A leucine stands out from a helix of our target, a DinB-like domain-containing protein from Armatimonas, amid a hydrophobic patch with arginines at its edge. Against it sits a 65-residue minibinder. Every structure and binding effect described here is computed, and none has been measured.

Target sequence: MTRQQRHWQAIEQQKTEVLRRLEALTPTQAQQGDWSAAQVAYHLMRAEELLPAPPDGSSTRRKPVFYVGCALLRAAVSIPSKAREEPRGDLPLSELKARWAASRETLQATLATAAPGERVAQHPVFGALDAESYLRMLEAHLTYHLKRWPA

Starting binder: LRTVRARLKAEVFEKPDGSLWIKVKADDGNVLAVADMRDYYTPEEIAEGKRKGYAYLEVDVEVDD

Predicted starting complex, target first:
């Protein structure tokens, strides 16, 4: 199994776990707090809708900041509050599931056609990311929010 | 993948409510993380960080080999 395939498996398992946790809550529990569980789930789905960029044939190169940033995410060190731009985005569970599945289907199609090292996403801090780097970043981001999940 | 322990230098700052926090910056000035020092440090380490203006945050970094 390639590194890319392992990261894909991981984010599929992490998405399933996010949805399982959200599904286990009453609607009131899902909306409690800031960041509520509903807001976190929406934020994760929206990041996956917003970060992809059409492959343009350009080569990508991992910046040193990528490794440190993913390590900070995996360690669940808090991120700047500006990342809270999407708190209004809670959705009914069925709509969240459908949109997240559609985003994952689109990503899978993109990954099937991307050349090795070709950009598939643009991150405001990490810059241009190829398929393996993007999936690794998504895994780190999901890890962050699963560890910091609202009680 | 292999894992390397990194020792990140983080700037100590005080929020208006008096709480002490750290920020980790990239070389280009982007803030990568902020954290309440109480979540990561002993009171003695917080006092030392306040005095120095910085503290170290140790994280495991996965790198390609």
């Amino acid at each position: 199994m390639t590194r890319q395939q392992r990261h894909w498996q991981a984010i599929e398992q992490q998405k399933t776990e996010v949805l399982r946790r959200l599904e286990a809550l009453t609607p009131t529990q899902a909306q409690q707090g800031d960041w509520s569980a509903a807001q976190v789930a929406y934020h994760l789905m929206r990041a996956e809708e917003l970060l992809p960029a059409p492959p343009d044939g350009s080569s990508t190169r991992r910046k040193p900041v990528f490794y440190v940033g993913c390590a900070l995410l995996r360690a669940a060190v808090s991120i700047p509050s500006k990342a809270r731009e999407e708190p209004r985005g809670d959705l009914p569970l069925s709509e969240l599931k459908a949109r997240w599945a559609a985003s994952r289907e689109t990503l899978q199609a993109t990954l099937a056609t991307a050349a090795p090292g070709e950009r598939v996403a643009q991150h405001p801090v990490f810059g241009a990311l190829d398929a393996e780097s993007y999936l690794r970043m998504l895994e780190a981001h999901l890890t962050y929010h699963l560890k910091r999940w609202p009680a | 993948l292999r894992t390397v322990r990194a020792r990140l230098k983080a700037e100590v700052f005080e929020k208006p409510d008096g709480s002490l926090w750290i920020k980790v910056k990239a070389d280009d000035g982007n803030v990568l993380a902020v954290a309440d020092m109480r979540d990561y440090y002993t009171p003695e380490e917080i006092a030392e960080g306040k005095r120095k203006g910085y503290a170290y945050l140790e994280v495991d970094v996965e790198v390609d080999d």

That leucine is target L72, and binder L8, V24, L32 and A33 gather around it. Binder V34 makes a backbone hydrogen bond with target S78, while the binder's acidic tail of E62, D64 and D65 reaches the target's arginines.

In the first candidate, L1D+V24G+D60E, the predicted interaction with the target is weakened. Binder L1 and D60 only graze the target, but V24 rests on target L72. Glycine removes that side chain and tends to loosen a strand, making it my suspect, though there is no reliable bound structure to check.

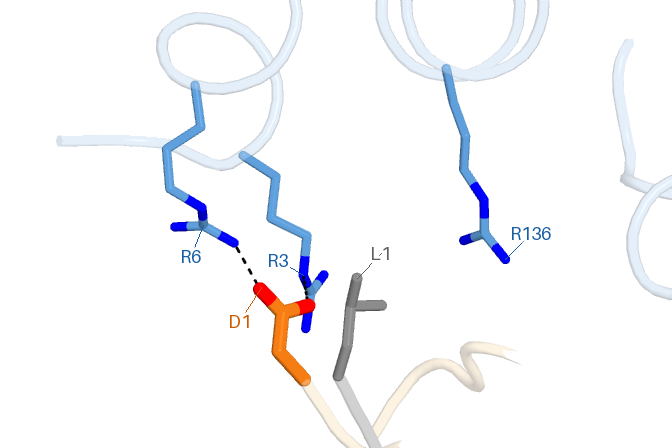
Binder edit L1D near target R3, R6 and R136, with the old side chain gray, the new one orange and target residues blue. Here and below, any dashes link polar atoms that lie close in one sampled model; the text goes by what most predictions agree on, which may be fewer bonds.

In silico, the affinity of Y40H+E45Q is on par with the running best, so the starting design stays. Histidine, like the tyrosine before it, skims target A76 and V77, and binder position 45 has no lasting contact either way. Binder D39 gains a salt bridge to target R148 and binder D64 leans on target Y67, without net benefit.

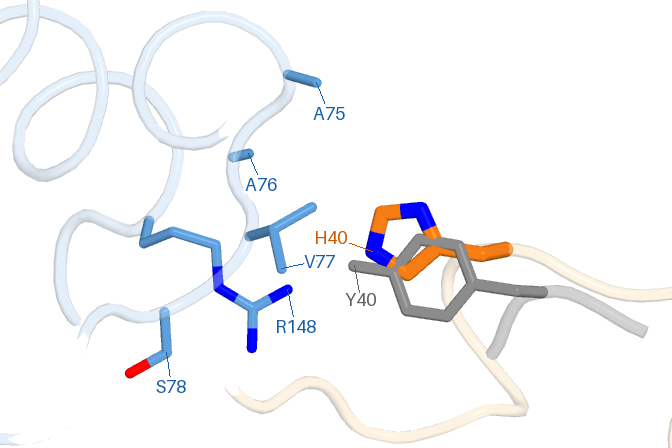
Binder edit Y40H beside target A75, A76, V77 and R148.

The computed affinity of V31T+E62M, set against the running best, comes out behind. Threonine puts a hydroxyl where binder V31 meets target P80, and methionine cannot keep the salt bridge from binder E62 to target R74. Either could be responsible.

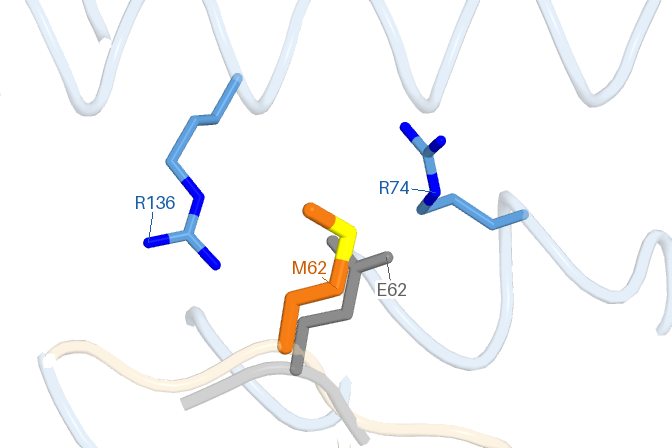
Binder edit E62M with target R74 and R136.

With L8Y+D64E, the modelled interaction is greatly weakened. Binder L8 lies against target V68 and L72, where tyrosine may be too bulky. Binder D64 pairs with target R3, R62 and R136; glutamate keeps the charge, but its extra length could misplace it.

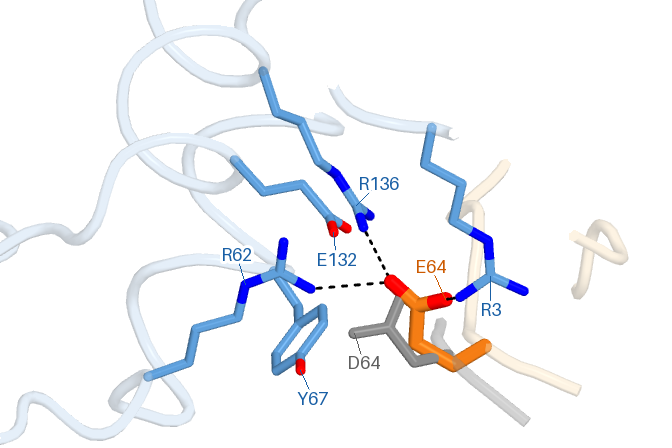
Binder edit D64E among target R3, R62, Y67, E132 and R136.

For L8Y+L32I, predicted affinity declines relative to the running best. Both binder leucines touch target L72, and L32 also reaches target V65. Tyrosine is again a suspect, but isoleucine branches closer to the backbone than leucine and may also fit poorly.

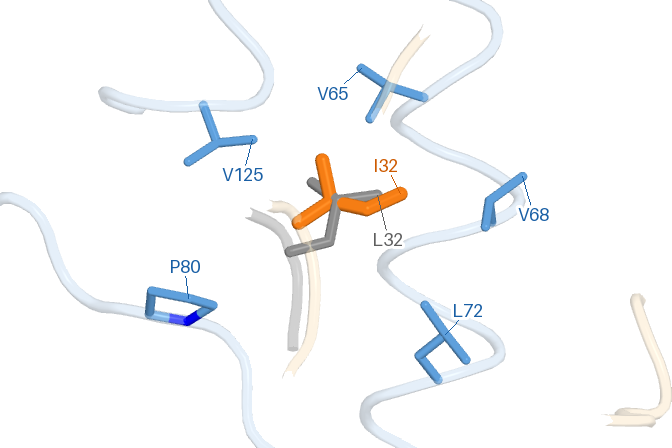
Binder edit L32I facing target V65, V68, L72 and P80.

The V24I+D65N candidate comes out behind in computed affinity. Isoleucine adds bulk beside target L72, and asparagine removes the charge that pairs binder D65 with target R3. The complex is too uncertain to show which matters.

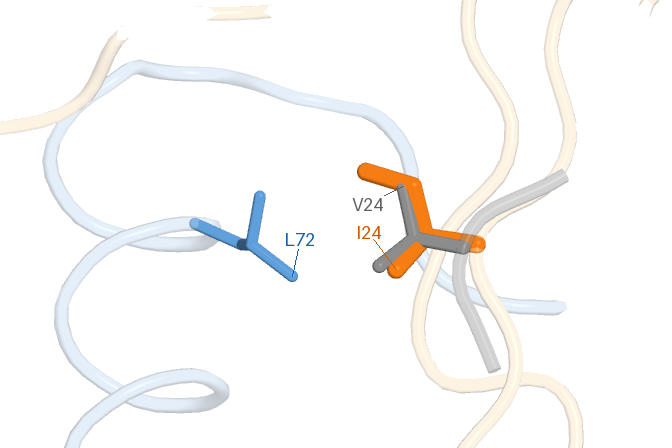
Binder edit V24I next to target L72.

In L1M+V4R+P43E, the interaction is predicted to weaken. Binder L1 only brushes target R3 and R136, and binder V4 and P43 have no regular partner on the target, so the contacts do not explain the loss.

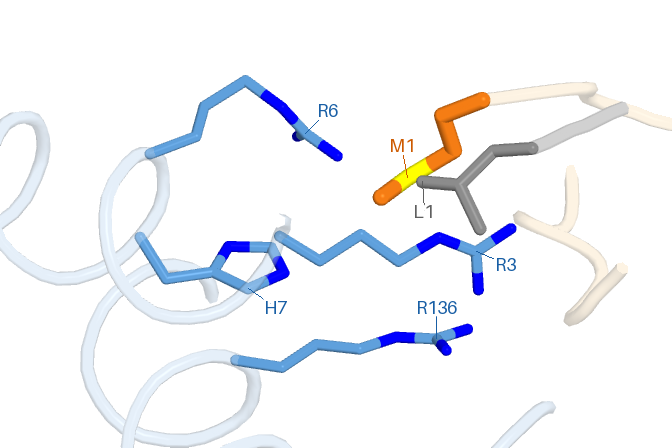
Binder edit L1M near target R3, R6, H7 and R136.

In silico, the affinity of L8M+Y40R+V59R falls steeply. Binder V59 sits on target A71, so arginine there brings a long, charged side chain onto nonpolar surface. That looks costly on an arginine-rich site, but the second arginine, near target A76 and V77, and the methionine by target L72 could contribute.

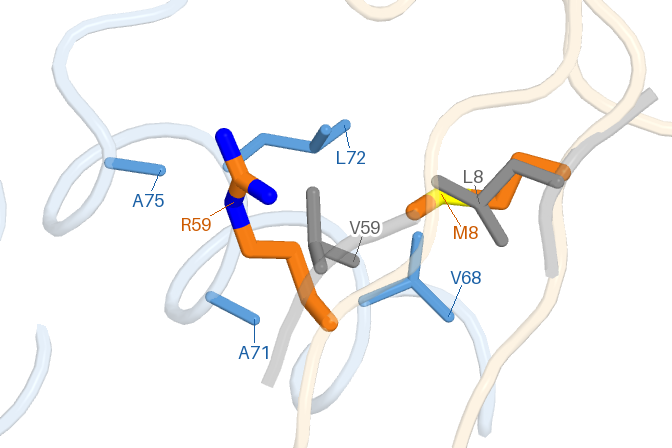
Binder edits V59R and L8M against target V68, A71, L72 and A75.

Set against the running best, L8W+E62R comes out far behind in predicted affinity. Tryptophan probably crowds target V68 and L72, while the charge reversal at binder position 62 would turn attraction to target R74 into repulsion.

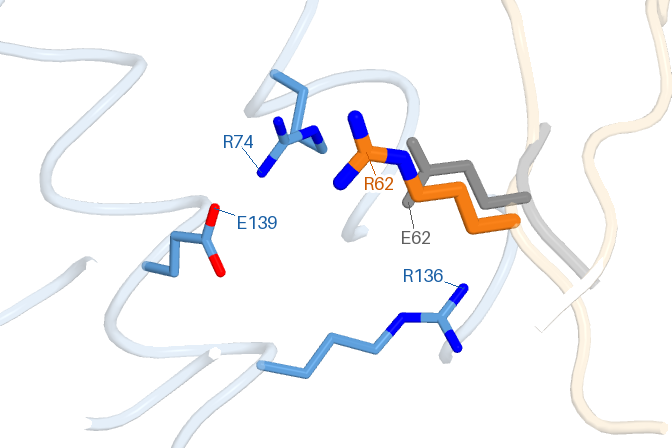
Binder edit E62R with target R74, R136 and E139.

In L8F+E62H, the computed interaction is much weakened. Phenylalanine brings a ring to target L72, and histidine gives up the negative charge facing target R74. Every replacement of binder L8 so far accompanies a loss, which suggests that leucine's shape suits the spot, although none is tested alone.

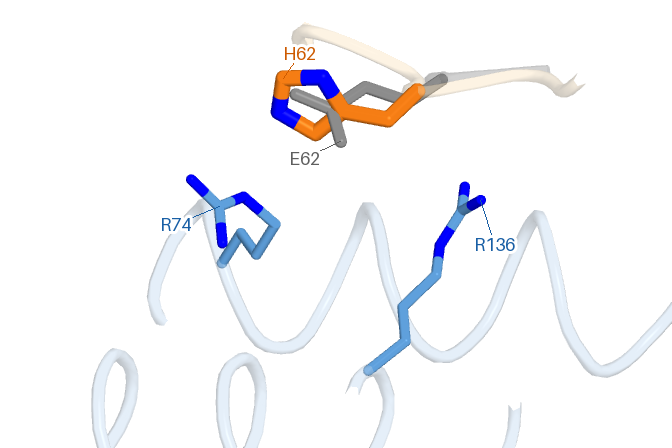
Binder edit E62H beside target R74 and R136.

The modelled affinity of V24I+Y40H+D65N is level with the running best, still the starting design. Binder I24 stays on target L72, H40 settles against target A76, and D39 pairs with target R148. In exchange, binder N65 lets go of target R3, and binder A33 and L57 lose their hydrophobic contacts. Since V24I+D65N alone falls behind, histidine appears to compensate here.

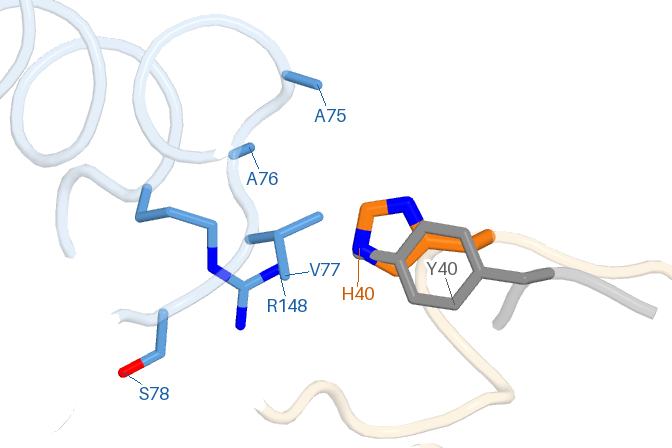
Binder edit Y40H alongside target A75, A76, V77, S78 and R148.

The A35L+Y40F candidate comes out far behind the running best in computed affinity. Binder A35 lies just within reach of target V77, next to the backbone hydrogen bond made by binder V34, so a leucine might push the two chains apart. Phenylalanine removes the hydroxyl of binder Y40, which only skims target A76 and V77. With no dependable model of the complex, I cannot separate the two.

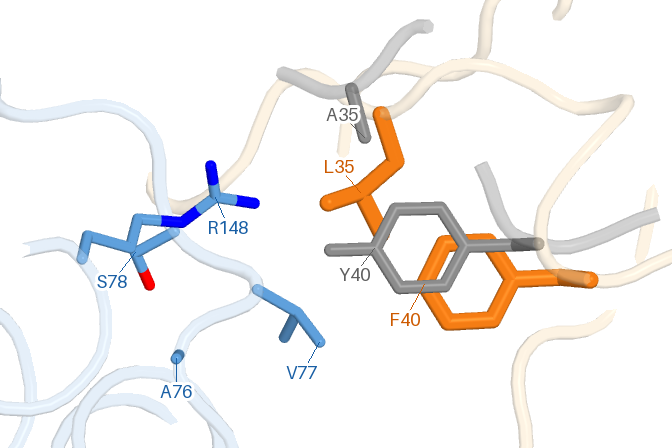
Binder edits Y40F and A35L near target A76, V77, S78 and R148.

In V24I+A26L+D65N, the predicted interaction is strengthened, and this candidate becomes the running best. Binder A26 hardly reaches target V65, whereas leucine lies against it. The comparison with V24I+D65N isolates A26L as the helpful edit, plausibly because it covers more hydrophobic surface. Binder I24 keeps target L72, Y40 now hydrogen-bonds to the backbone of target A75 and A76, and D39 pairs with target R148. The binder again gives up contacts at positions 33, 57 and 65.

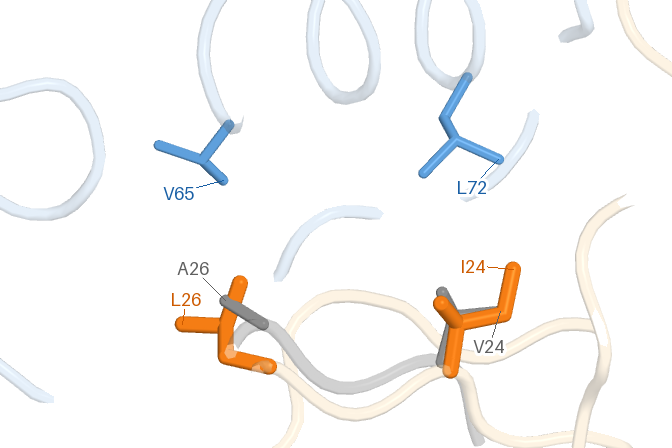
Binder edits V24I and A26L with target V65 and L72.

In silico, the affinity of D27P+N30E improves over the running best, and both edits are carried forward. Neither binder loop position holds a lasting contact before or after, although binder L32 now also reaches target I79. Proline may stiffen the loop, and glutamate may suit the site's positive charge, but the contacts do not settle the cause.

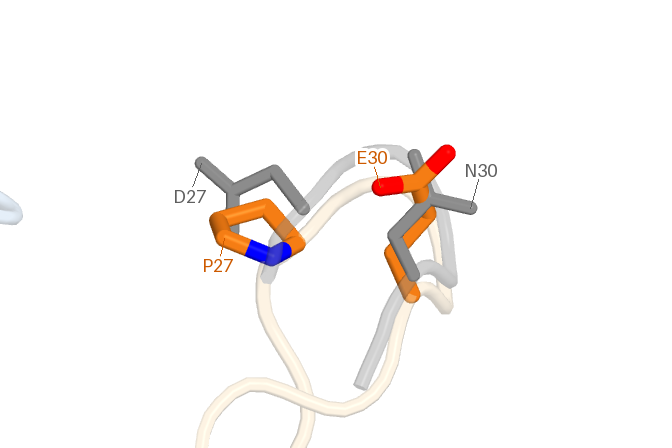
Binder edits N30E and D27P, with no target residue close enough to be drawn.

The predicted affinity of L32V+V59L comes out far behind this new running best. Binder L32 spans target V65, L72 and I79, and the shorter valine probably cannot reach them all. Leucine at binder position 59 adds bulk where valine already meets target A71. Both edits keep the side chain hydrophobic, which suggests that shape matters at one position or both.

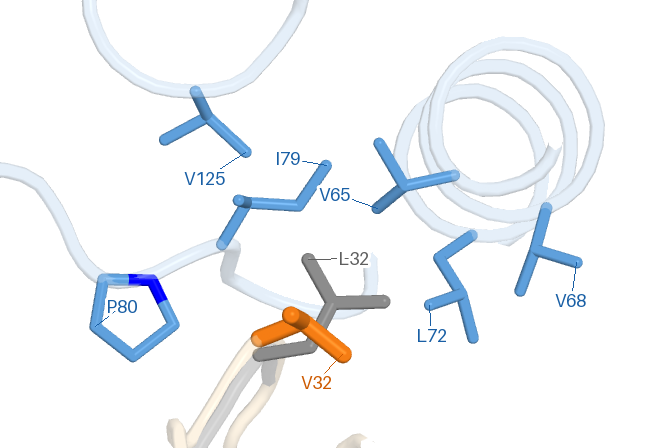
Binder edit L32V facing target V65, V68, L72 and I79.

In Y40H+Y41F, the modelled interaction is strengthened, and the candidate becomes the running best. Binder Y40 gives up its hydrogen bonds to target R148 and the backbone of target A75 and A76, and histidine only brushes target A75, A76 and V77. Binder position 41 has no regular partner either way, while binder D64 gains a salt bridge to target R3. The local contacts do not explain the improvement, and neither edit can be credited alone.

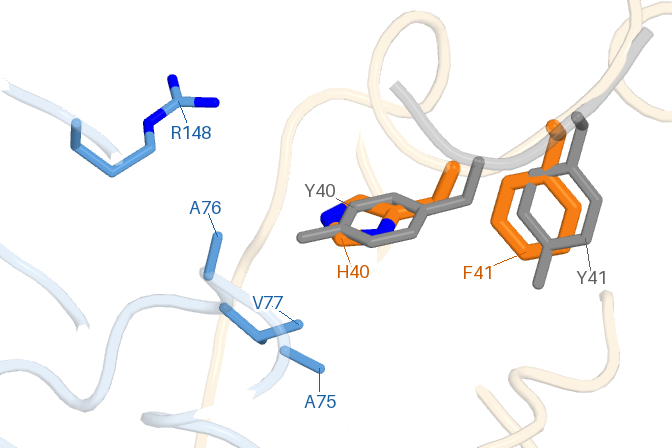
Binder edits Y40H and Y41F near target A75, A76, V77 and R148.

That candidate is the best overall. It carries V24I+A26L+D27P+N30E+Y40H+Y41F+D65N and is predicted to bind far better than the starting design, with a confidently modelled interface.

Final binder: LRTVRARLKAEVFEKPDGSLWIKIKLPDGEVLAVADMRDHFTPEEIAEGKRKGYAYLEVDVEVDN

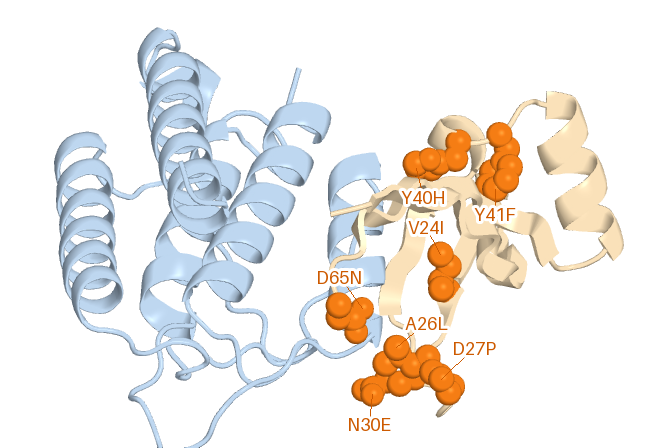
The whole final complex, with the target pale blue, the binder pale orange and the side chains that differ from the start as orange spheres.

The predictions favor aliphatic side chains of matching size over the target's hydrophobic patch. Binder L8, I24 and L32 surround target L72, and binder L26, the clearest single gain, joins L32 on target V65. Binder V61 covers target Y67 and A71. Along the neighbouring target loop, binder V34 keeps its backbone hydrogen bond to target S78, and the small binder A35 rests on target V77.

Around the rim, the predictions favor acidic residues: binder D64 among target R3, R62 and R136, binder D39 at target R148, and, in the final model, binder E30 at target K82. Binder E62 is best left alone, though its final contact is a backbone hydrogen bond to target R136. The best design does without the charge at binder position 65 and accommodates histidine at 40. What to avoid is less certain, since those edits come in groups, but the computed losses argue against aromatic rings at binder position 8, glycine at 24, beta-branched residues at 32, extra bulk at 35 or 59, and new positive charge facing this arginine-rich site.